Target, a DUF2513 domain-containing protein from Macrococcus (possibly one domain of it): MELNRELLIFILQTINLHQSNQLSLEQLKTLTVNQFSNVSEELFISHFNHLSDKCYLTYHNTLEGNDRYIYDLGLTFYGATALRQHISNRQFK
Starting binder, a minibinder of 66 residues: SITPKQALVFEEFLKKVFKDNPEKLREAQKSLAQNATTLEEAFAEAGKFMSPEEVEELRQKVEAAN

The predicted pose of the binder on its target:
């Protein structure tokens, strides 16, 4: 799977902007598909999982029943640092 | 300025300190993400969530990361 840099940055930026407003994964998905006409739910989820696996994200995760429910999305300090570098379009110096 | 390696060491230390308190871990993560852009700001913010001894240990680990 090839990652889309603009999609990764949008997801991080959107979480950063909304982290005091209890942003849910469903709300993030809606904002993302409204911004990108060619992003499927599967592509969105794969990019979200990639960011989570890099320890860029923090959130509540409930397992009520068999459904994974993710809300109160935020960035970790590591994720916020990465976002700042991506915005500057700089590599590590 | 904060390097990614320093930020990762910082993040791993938070996970260790709060391994048994995921609610406090998330609170600390979001507070640092919102309020700290320099190492000095990050150590000051960490002091809100952990003891001075823990902040000093964190400082030593982060400063050793090159």
């Amino acid at each position: 799977m090839e990652l889309n840099r603009e999609l990764l940055i949008f997801i991080l930026q959107t979480i950063n902007l909304h982290q005091s407003n209890q942003l849910s994964l469903e709300q993030l998905k809606t904002l993302t598909v409204n911004q990108f006409s060619n992003v499927s739910e599967e592509l969105f989820i794969s990019h979200f999982n990639h960011l989570s696996d890099k320890c860029y994200l923090t959130y509540h995760n409930t397992l009520e029943g068999n459904d994974r429910y993710i809300y109160d999305l935020g960035l970790t300090f590591y994720g916020a640092t990465a976002l700042r570098q991506h915005i500057s379009n700089r590599q590590f110096k | 300025s904060i390097t990614p390696k320093q930020a990762l060491v910082f993040e791993e230390f938070l996970k260790k300190v709060f391994k048994d308190n995921p609610e406090k871990l998330r609170e600390a993560q979001k507070s640092l993400a919102q309020n700290a852009t320099t190492l000095e700001e990050a150590f000051a913010e960490a002091g809100k969530f952990m003891s001075p001894e823990e902040v000093e240990e964190l400082r030593q680990k982060v400063e050793a990361a090159n």
Everything below, structures and binding outcomes alike, is computed; none of it has been measured in an assay.

### Trial 1: L8Y and Q29Y

The parent, meaning the best design so far, is here the starting binder. L8, in its first helix, rests against the target's Y78. Q29, in the second helix, hydrogen-bonds to the target's T58 and also touches T76. Both become tyrosine.

It seems that the L8Y/Q29Y variant is predicted to bind the target far less strongly than the parent, which stays as it was. The model settles on no reliable pose, so there are no new contacts to read. A likely reason is size: two bulky rings enter an interface that had fitted around slimmer side chains.

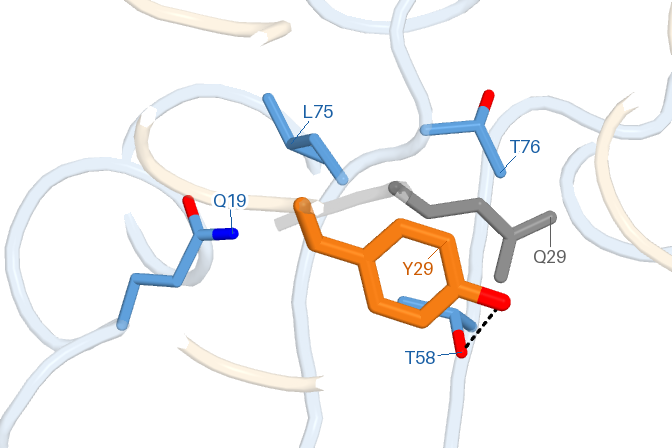
Close-up of Q29Y near the target's T58 and T76, with the old side chain in gray, the new one in orange and the target's residues in blue. Only one of the repeated predictions is pictured each time, with dashes for its possible hydrogen bonds; the text follows the consensus of the predictions, so the two can differ.

### Trial 2: F10W and Q29N

F10, in the binder's first helix, lies against the target's F77. Q29 has the contacts described above, with T58 and T76. The changes swap one aromatic for a larger one and shorten the amide side chain.

It would seem that F10W with Q29N leaves predicted affinity for the target far lower, and neither change is kept. The binder shifts in its modelled pose. W10 finds no lasting contact with the target, and N29 keeps T76 but loses T58. Nearby, E11 gives up its hydrogen bond to the backbone of F77. Tryptophan is probably too large for the place F10 occupied, though the pairing leaves N29 under suspicion too.

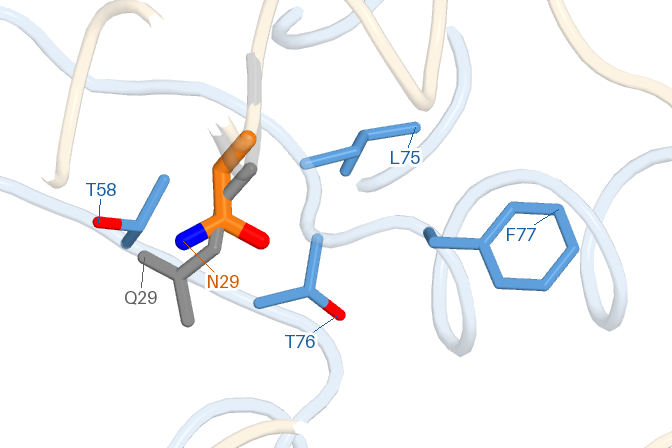
Close-up of Q29N beside the target's T58, T76 and F77.

### Trial 3: E11A and A42G

E11, in the first helix, touches the target's T76 and Y78, and its side chain hydrogen-bonds to the backbone of F77. A42, in the third helix, sits against F77. Both changes trim the side chain.

The computed verdict on E11A with A42G is severely reduced binding, so the parent is still the starting binder. No dependable pose comes out of the model. Both replacements offer the target less surface, which may be the cost, but the trial cannot say which one matters more.

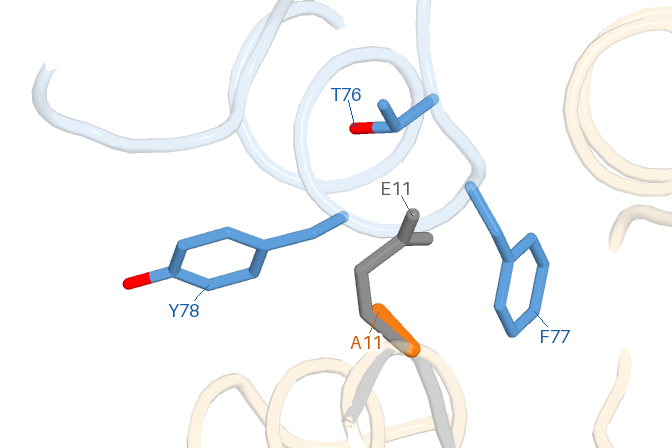
Close-up of E11A, laid onto the earlier design's pose, near the target's T76, F77 and Y78.

### Trial 4: P4V and A33M

P4, at the start of the first helix, touches the target's Q85. A33, in the second helix, touches L75. Valine replaces the proline, and the much longer methionine replaces the alanine.

Incorporating P4V and A33M is expected to reduce affinity by a wide margin, and both are dropped. The variant's pose is too uncertain to interpret. One plausible reason is that methionine crowds a spot where alanine had lain close to the target.

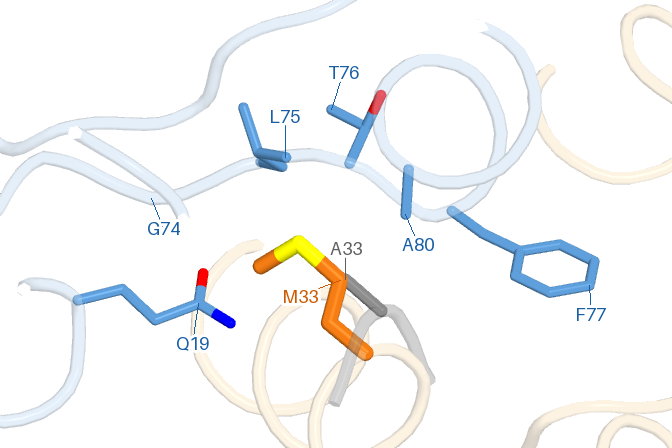
Close-up of A33M, laid onto the earlier design's pose, near the target's L75, T76 and F77.

### Trial 5: P4L and Q29A

P4 again starts from its single contact with the target's Q85, and Q29 from its hydrogen bond to T58 and its contacts with T58 and T76. Leucine brings a larger, flexible hydrophobic side chain; alanine removes the amide.

It seems that the P4L/Q29A variant is predicted to bind the target about as strongly as the parent, which therefore stays in place. L4 now reaches Y78, T81 and A82 as well as Q85. A29 keeps only T76, and E11 and K30 lose their hydrogen bonds to the backbones of F77 and Q19. The gain in hydrophobic contact at position 4 may be offsetting the lost polar ones.

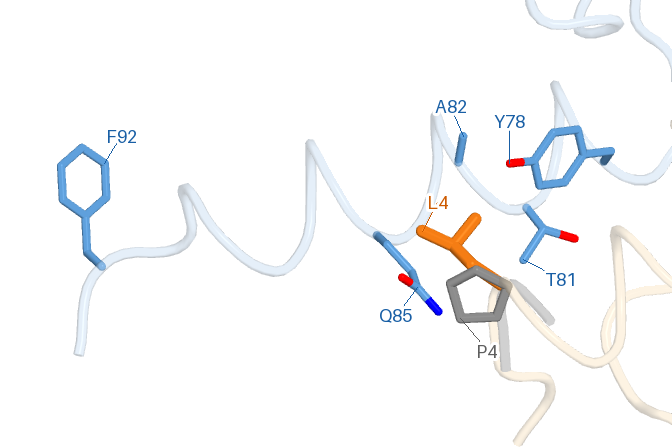
Close-up of P4L among the target's Y78, T81, A82 and Q85.

### Trial 6: P4L and Q29Y

The same leucine is placed at position 4, where P4 touches the target's Q85. This time Q29, with its T58 and T76 contacts, becomes tyrosine.

It would seem that P4L with Q29Y leaves predicted affinity for the target far lower, and the parent is unchanged. No trustworthy pose is available. Since the same leucine was tolerated beside A29, the tyrosine is the likelier problem, probably because of its bulk.

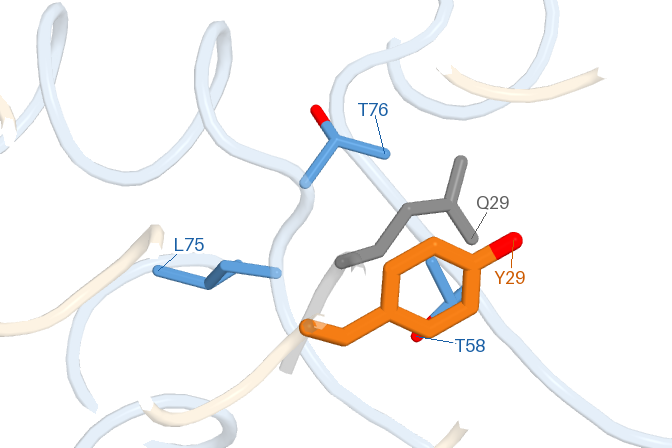
Close-up of Q29Y near the target's T58, L75 and T76.

### Trial 7: Q29F and A33Y

Both changes fall in the binder's second helix. Q29 bonds to the target's T58 and touches T76; A33 touches L75. Each is replaced by a large aromatic residue.

The modelled verdict on Q29F with A33Y is heavily reduced binding, and the parent remains the starting binder. The pose is again unreliable. Two large rings one helical turn apart probably demand more room than this face of the target offers.

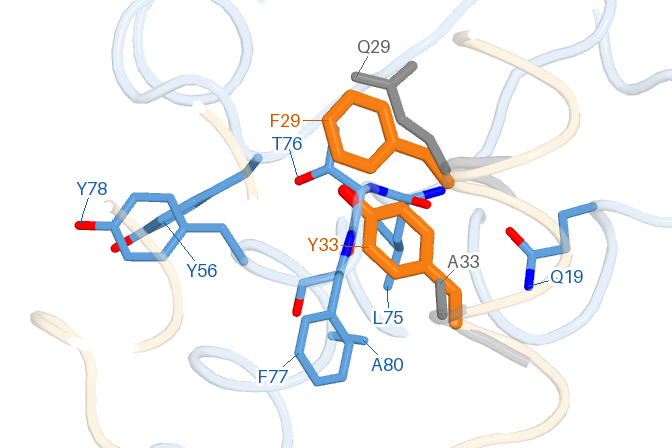
Close-up of Q29F and A33Y, laid onto the earlier design's pose, near the target's Q19, L75, T76 and F77.

### Trial 8: P4L and T37V

P4 touches the target's Q85. T37, in the loop after the second helix, touches R84. Leucine is placed at 4, and valine, similar in size to threonine but without its hydroxyl, at 37.

Incorporating P4L and T37V is expected to boost affinity, so both are carried forward and the parent now has L4 and V37. L4 contacts Y78, T81, A82 and Q85, while V37 keeps the contact with R84. R26 also gains a hydrogen bond to the backbone of D72. The wider hydrophobic contact made by L4 is a reasonable explanation, but T37V came with it and its share is unknown.

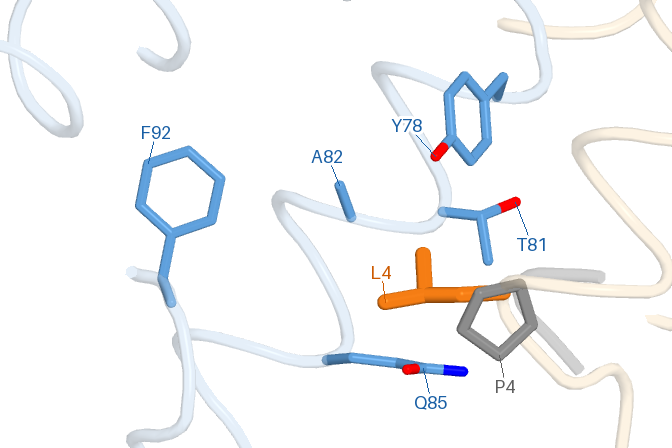
Close-up of P4L among the target's Y78, T81, A82 and Q85.

### Trial 9: R26D and K30R

In the new parent, R26 touches the target's Y59 and H60, hydrogen-bonds to H60 and to the backbone of D72, and forms a salt bridge with D72. K30, one turn along the same helix, also forms a salt bridge with D72, and it touches Q19 and hydrogen-bonds to its backbone. R26D reverses a charge; K30R preserves one.

It seems that the R26D/K30R variant is predicted to bind the target far less strongly than the parent, which keeps R26 and K30. The pose moves, neither new residue holds a steady contact, and L4 loses Y78, T81 and A82. An aspartate placed near the target's acidic D72 would be expected to repel it.

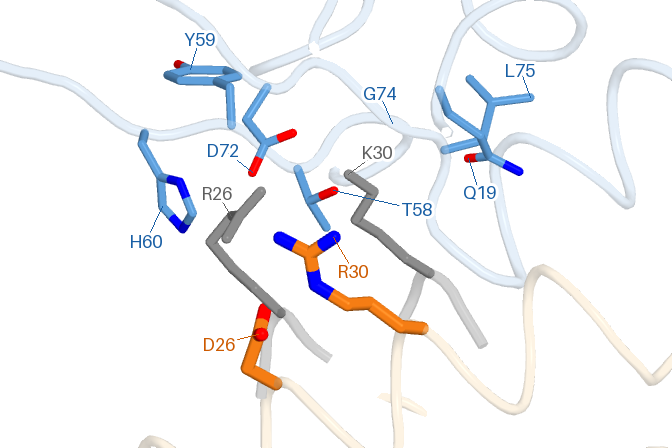
Close-up of R26D and K30R near the target's Q19, Y59, H60 and D72.

### Trial 10: A33P and A42L

A33 touches the target's L75 from the second helix, and A42 touches F77 from the third. Proline goes in at 33, and the larger leucine at 42.

It would seem that A33P with A42L leaves predicted affinity for the target far lower, so both alanines stay. P33 touches T76 and F77 instead of L75, and L42 still meets F77, but L32 loses its own contact with F77. Proline tends to disturb a helix when placed within one, which may be the main cost here.

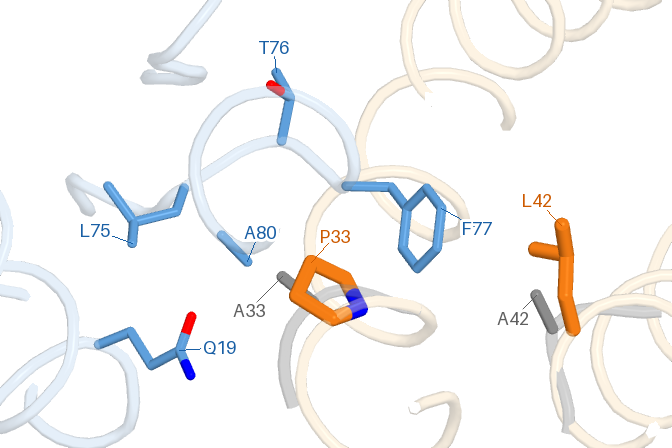
Close-up of A33P and A42L near the target's L75, T76 and F77.

### Trial 11: L4P and Q34E

L4P restores the starting residue at position 4, where the parent's leucine contacts the target's Y78, T81, A82 and Q85. Q34, in the second helix, touches Q19 and becomes the negatively charged glutamate.

The predicted verdict on L4P with Q34E is greatly reduced binding, and the parent retains L4 and Q34. The pose cannot be relied on. Losing leucine's hydrophobic surface is a likely part of the cost, but the starting binder also had P4, so the new charge at 34 may contribute.

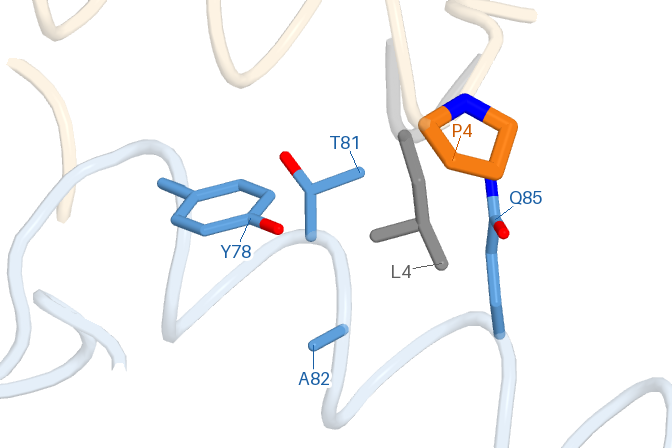
Close-up of L4P, laid onto the earlier design's pose, near the target's Y78, T81, A82 and Q85.

### Trial 12: L4N and A33Y

Here the parent's L4, with the same four target contacts, becomes the polar asparagine. A33, which touches the target's L75, becomes tyrosine.

Incorporating L4N and A33Y is expected to reduce affinity sharply, and neither is adopted. No clear pose emerges. Asparagine is a poor substitute for leucine in a largely hydrophobic contact, and the bulky Y33 may add to the trouble.

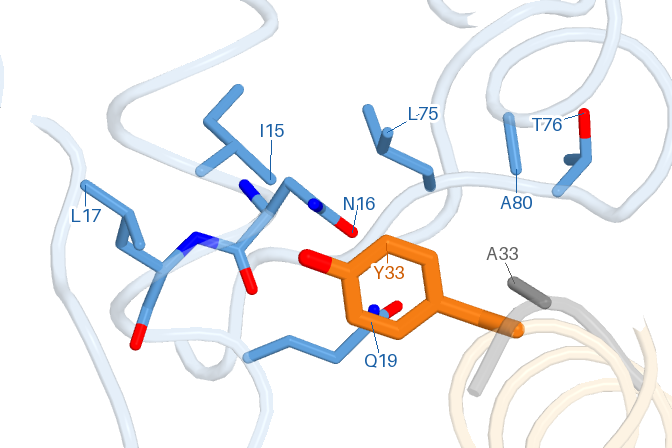
Close-up of A33Y, laid onto the earlier design's pose, near the target's Q19, L75 and T76.

### Trial 13: L8Y and A33E

L8 rests on the target's Y78, and A33 on L75. Tyrosine is placed at 8, this time with a charged glutamate at 33.

It seems that the L8Y/A33E variant is predicted to bind the target far less strongly than the parent, which is unchanged. Y8 still touches Y78. E33 touches Q19 and L75 and even gains a hydrogen bond to the backbone of L75, while Q29 loses T76. These contacts do not account for so large a drop.

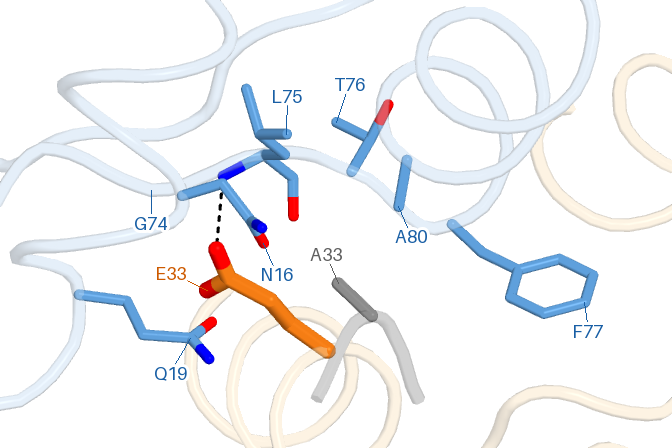
Close-up of A33E near the target's Q19, L75 and T76.

### Trial 14: K30R and K61F

K30 has its salt bridge with the target's D72, and its contact with Q19 includes a hydrogen bond to the backbone. K61, in the binder's fourth helix, has no steady contact with the target. Arginine replaces the first, phenylalanine the second.

It would seem that K30R with K61F leaves predicted affinity for the target about where it was, so the parent does not change. R30 keeps the salt bridge, hydrogen-bonds to the backbones of Q19 and D72, and touches T58 and G74. F61 touches nothing on the target. Arginine keeps the positive charge that suits D72, which probably explains why it is tolerated.

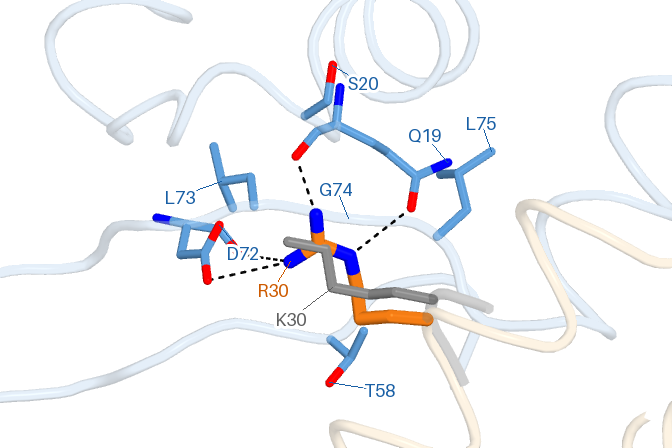
Close-up of K30R near the target's Q19, T58, D72 and G74.

### Trial 15: E11H and K30R

E11 in the current parent touches the target's T76 and Y78. K30 pairs with D72 and Q19 as before. Histidine replaces the glutamate, and arginine again replaces the lysine.

The computed verdict on E11H with K30R is improved binding. Both are carried forward, so the parent now has L4, H11, R30 and V37. H11 touches C55 as well as T76 and Y78. R30 keeps its salt bridge with D72, hydrogen-bonds to that residue's backbone, and touches T58 and G74. Q29 exchanges its hydrogen bond to T58 for one to the backbone of F77. K30R was roughly neutral beside K61F, which hints that H11 matters, perhaps through its aromatic ring near Y78, but no trial tests it alone.

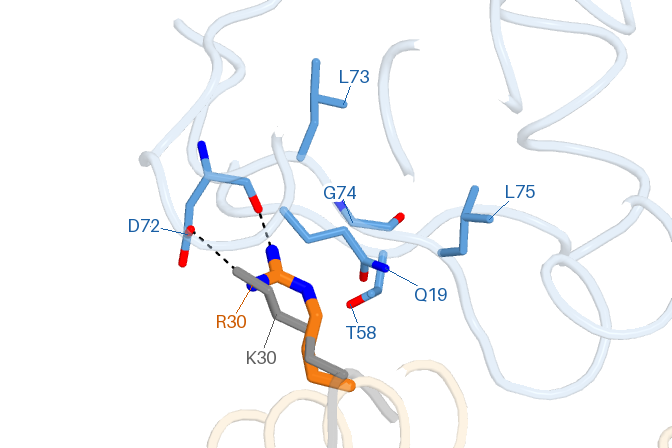
Close-up of K30R near the target's Q19, T58, D72 and G74.

### Trial 16: L4F and R26K

L4 contacts the target's Y78, T81, A82 and Q85. R26 touches T58, Y59 and H60 and hydrogen-bonds to H60. Phenylalanine replaces the leucine, and lysine the arginine.

Incorporating L4F and R26K is expected to reduce affinity, though less drastically than many of the earlier pairs, and the parent keeps L4 and R26. F4 loses Q85. K26 still hydrogen-bonds to H60, and to the backbone of Y59, but its broader contact with T58, Y59 and H60 is gone. Lysine keeps the charge but offers a smaller surface than arginine, a possible part of the loss.

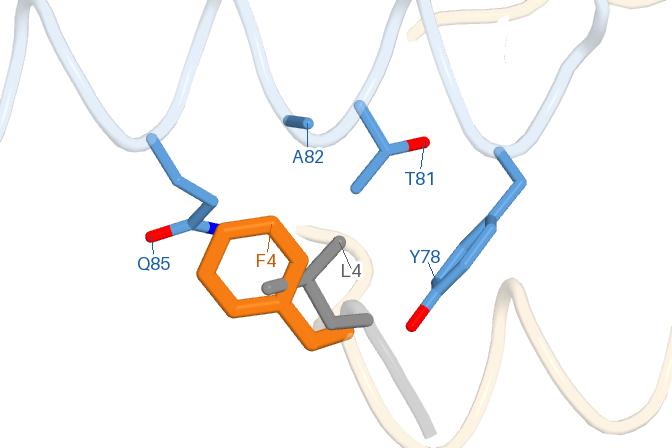
Close-up of L4F near the target's Y78, T81, A82 and Q85.

### Trial 17: D20N and F43Y

D20 lies in a loop and F43 in the third helix, and neither has a steady contact with the target. The first change removes a charge; the second adds a hydroxyl.

It seems that the D20N/F43Y variant is predicted to bind the target about as strongly as the parent, which stays as it was. Neither new residue touches the target, although E23 loses a hydrogen bond to H60. Little effect is what one would expect from mild changes away from the interface.

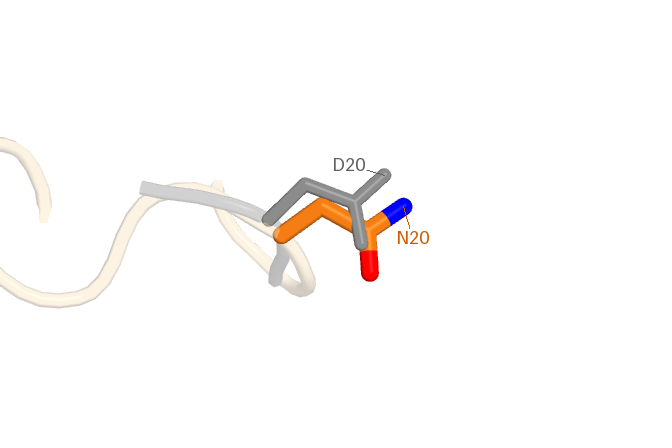
Close-up of D20N, with no target residue near enough to be drawn.

### Trial 18: L32I and A33I

These neighbours sit in the second helix, L32 against the target's F77 and A33 against L75. Both become isoleucine.

It would seem that L32I with A33I leaves predicted affinity for the target far lower, and the parent keeps both original residues. I32 holds on to F77, and I33 touches F77 and A80 in addition to L75. Elsewhere, A7 and A36 lose F77, and H11 loses C55. The added bulk at 33 may push neighbouring residues out of place, so that local gains are paid for around it.

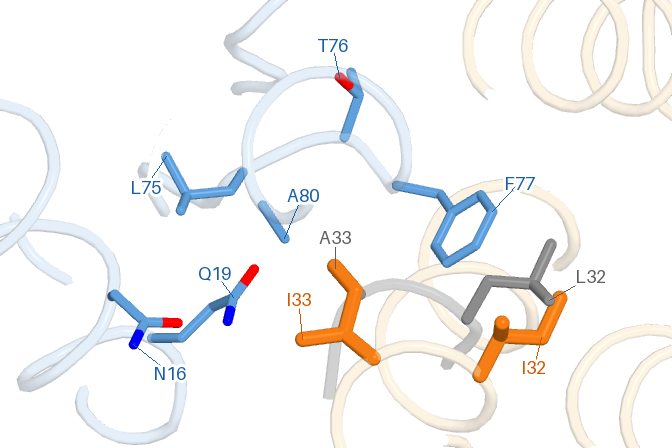
Close-up of L32I and A33I near the target's L75, T76, F77 and A80.

### Trial 19: R30I and A42H

R30 forms the salt bridge with the target's D72, hydrogen-bonds to its backbone, and touches T58 and G74. A42 touches F77. Isoleucine removes the charge at 30, and histidine enlarges the side chain at 42.

The modelled verdict on R30I with A42H is drastically reduced binding, and neither change is kept. The pose is not reliable enough to read. Isoleucine cannot replace the charge pairing with D72, a likely cause, though A42H may share the blame.

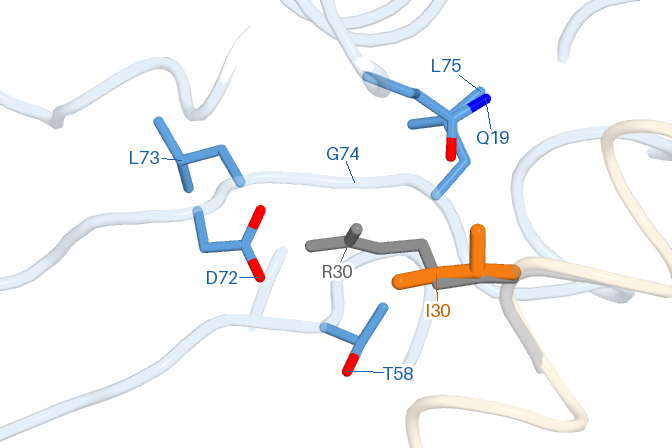
Close-up of R30I, laid onto the earlier design's pose, near the target's T58, D72 and G74.

### The design that emerges

The best design overall is the parent set in trial 15, which differs from the starting binder by P4L, E11H, K30R and T37V. It is predicted to bind far more strongly than the starting binder.

Final design: SITLKQALVFHEFLKKVFKDNPEKLREAQRSLAQNAVTLEEAFAEAGKFMSPEEVEELRQKVEAAN

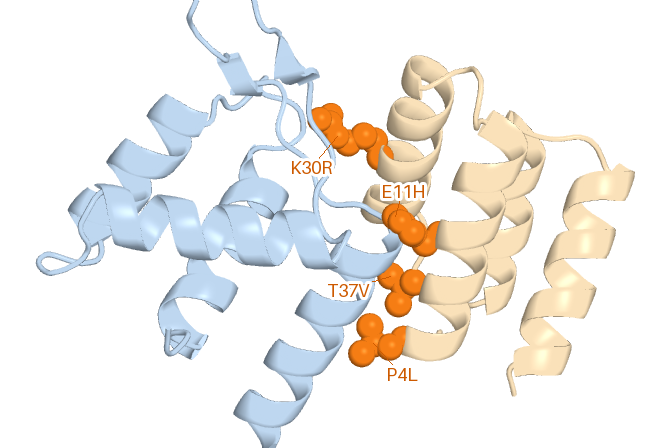
The whole final complex, with the target in pale blue, the binder in pale orange and the side chains that differ from the start as orange spheres.

### What this target wants from a binder

The predictions favor a hydrophobic first helix set against the target's F77 and Y78. Leucine at 4 is the best choice tried, reaching Y78, T81, A82 and Q85; proline, valine, asparagine and phenylalanine all appear in weaker designs, always beside another change. Leucine at 8 and phenylalanine at 10 look worth keeping, since tyrosine at 8 and tryptophan at 10 came only with large predicted losses. Histidine at 11 looks promising near C55, T76 and Y78, though its effect was never isolated.

The second helix needs positive charge facing the target's D72 and H60. Arginine at 26 looks best. Position 30 accepts lysine or arginine, while the variant with isoleucine there fared far worse. Avoid acidic residues here.

Between these regions, the predictions favor small or slender side chains. Alanine at 33 outlasted every larger replacement, and alanine at 42 outlasted glycine, leucine and histidine, though each was tested in a pair. Glutamine at 29 can apparently give way to alanine, but every design with an aromatic there fell sharply. Valine at 37 is compatible with the contact to R84, but its own contribution remains unknown.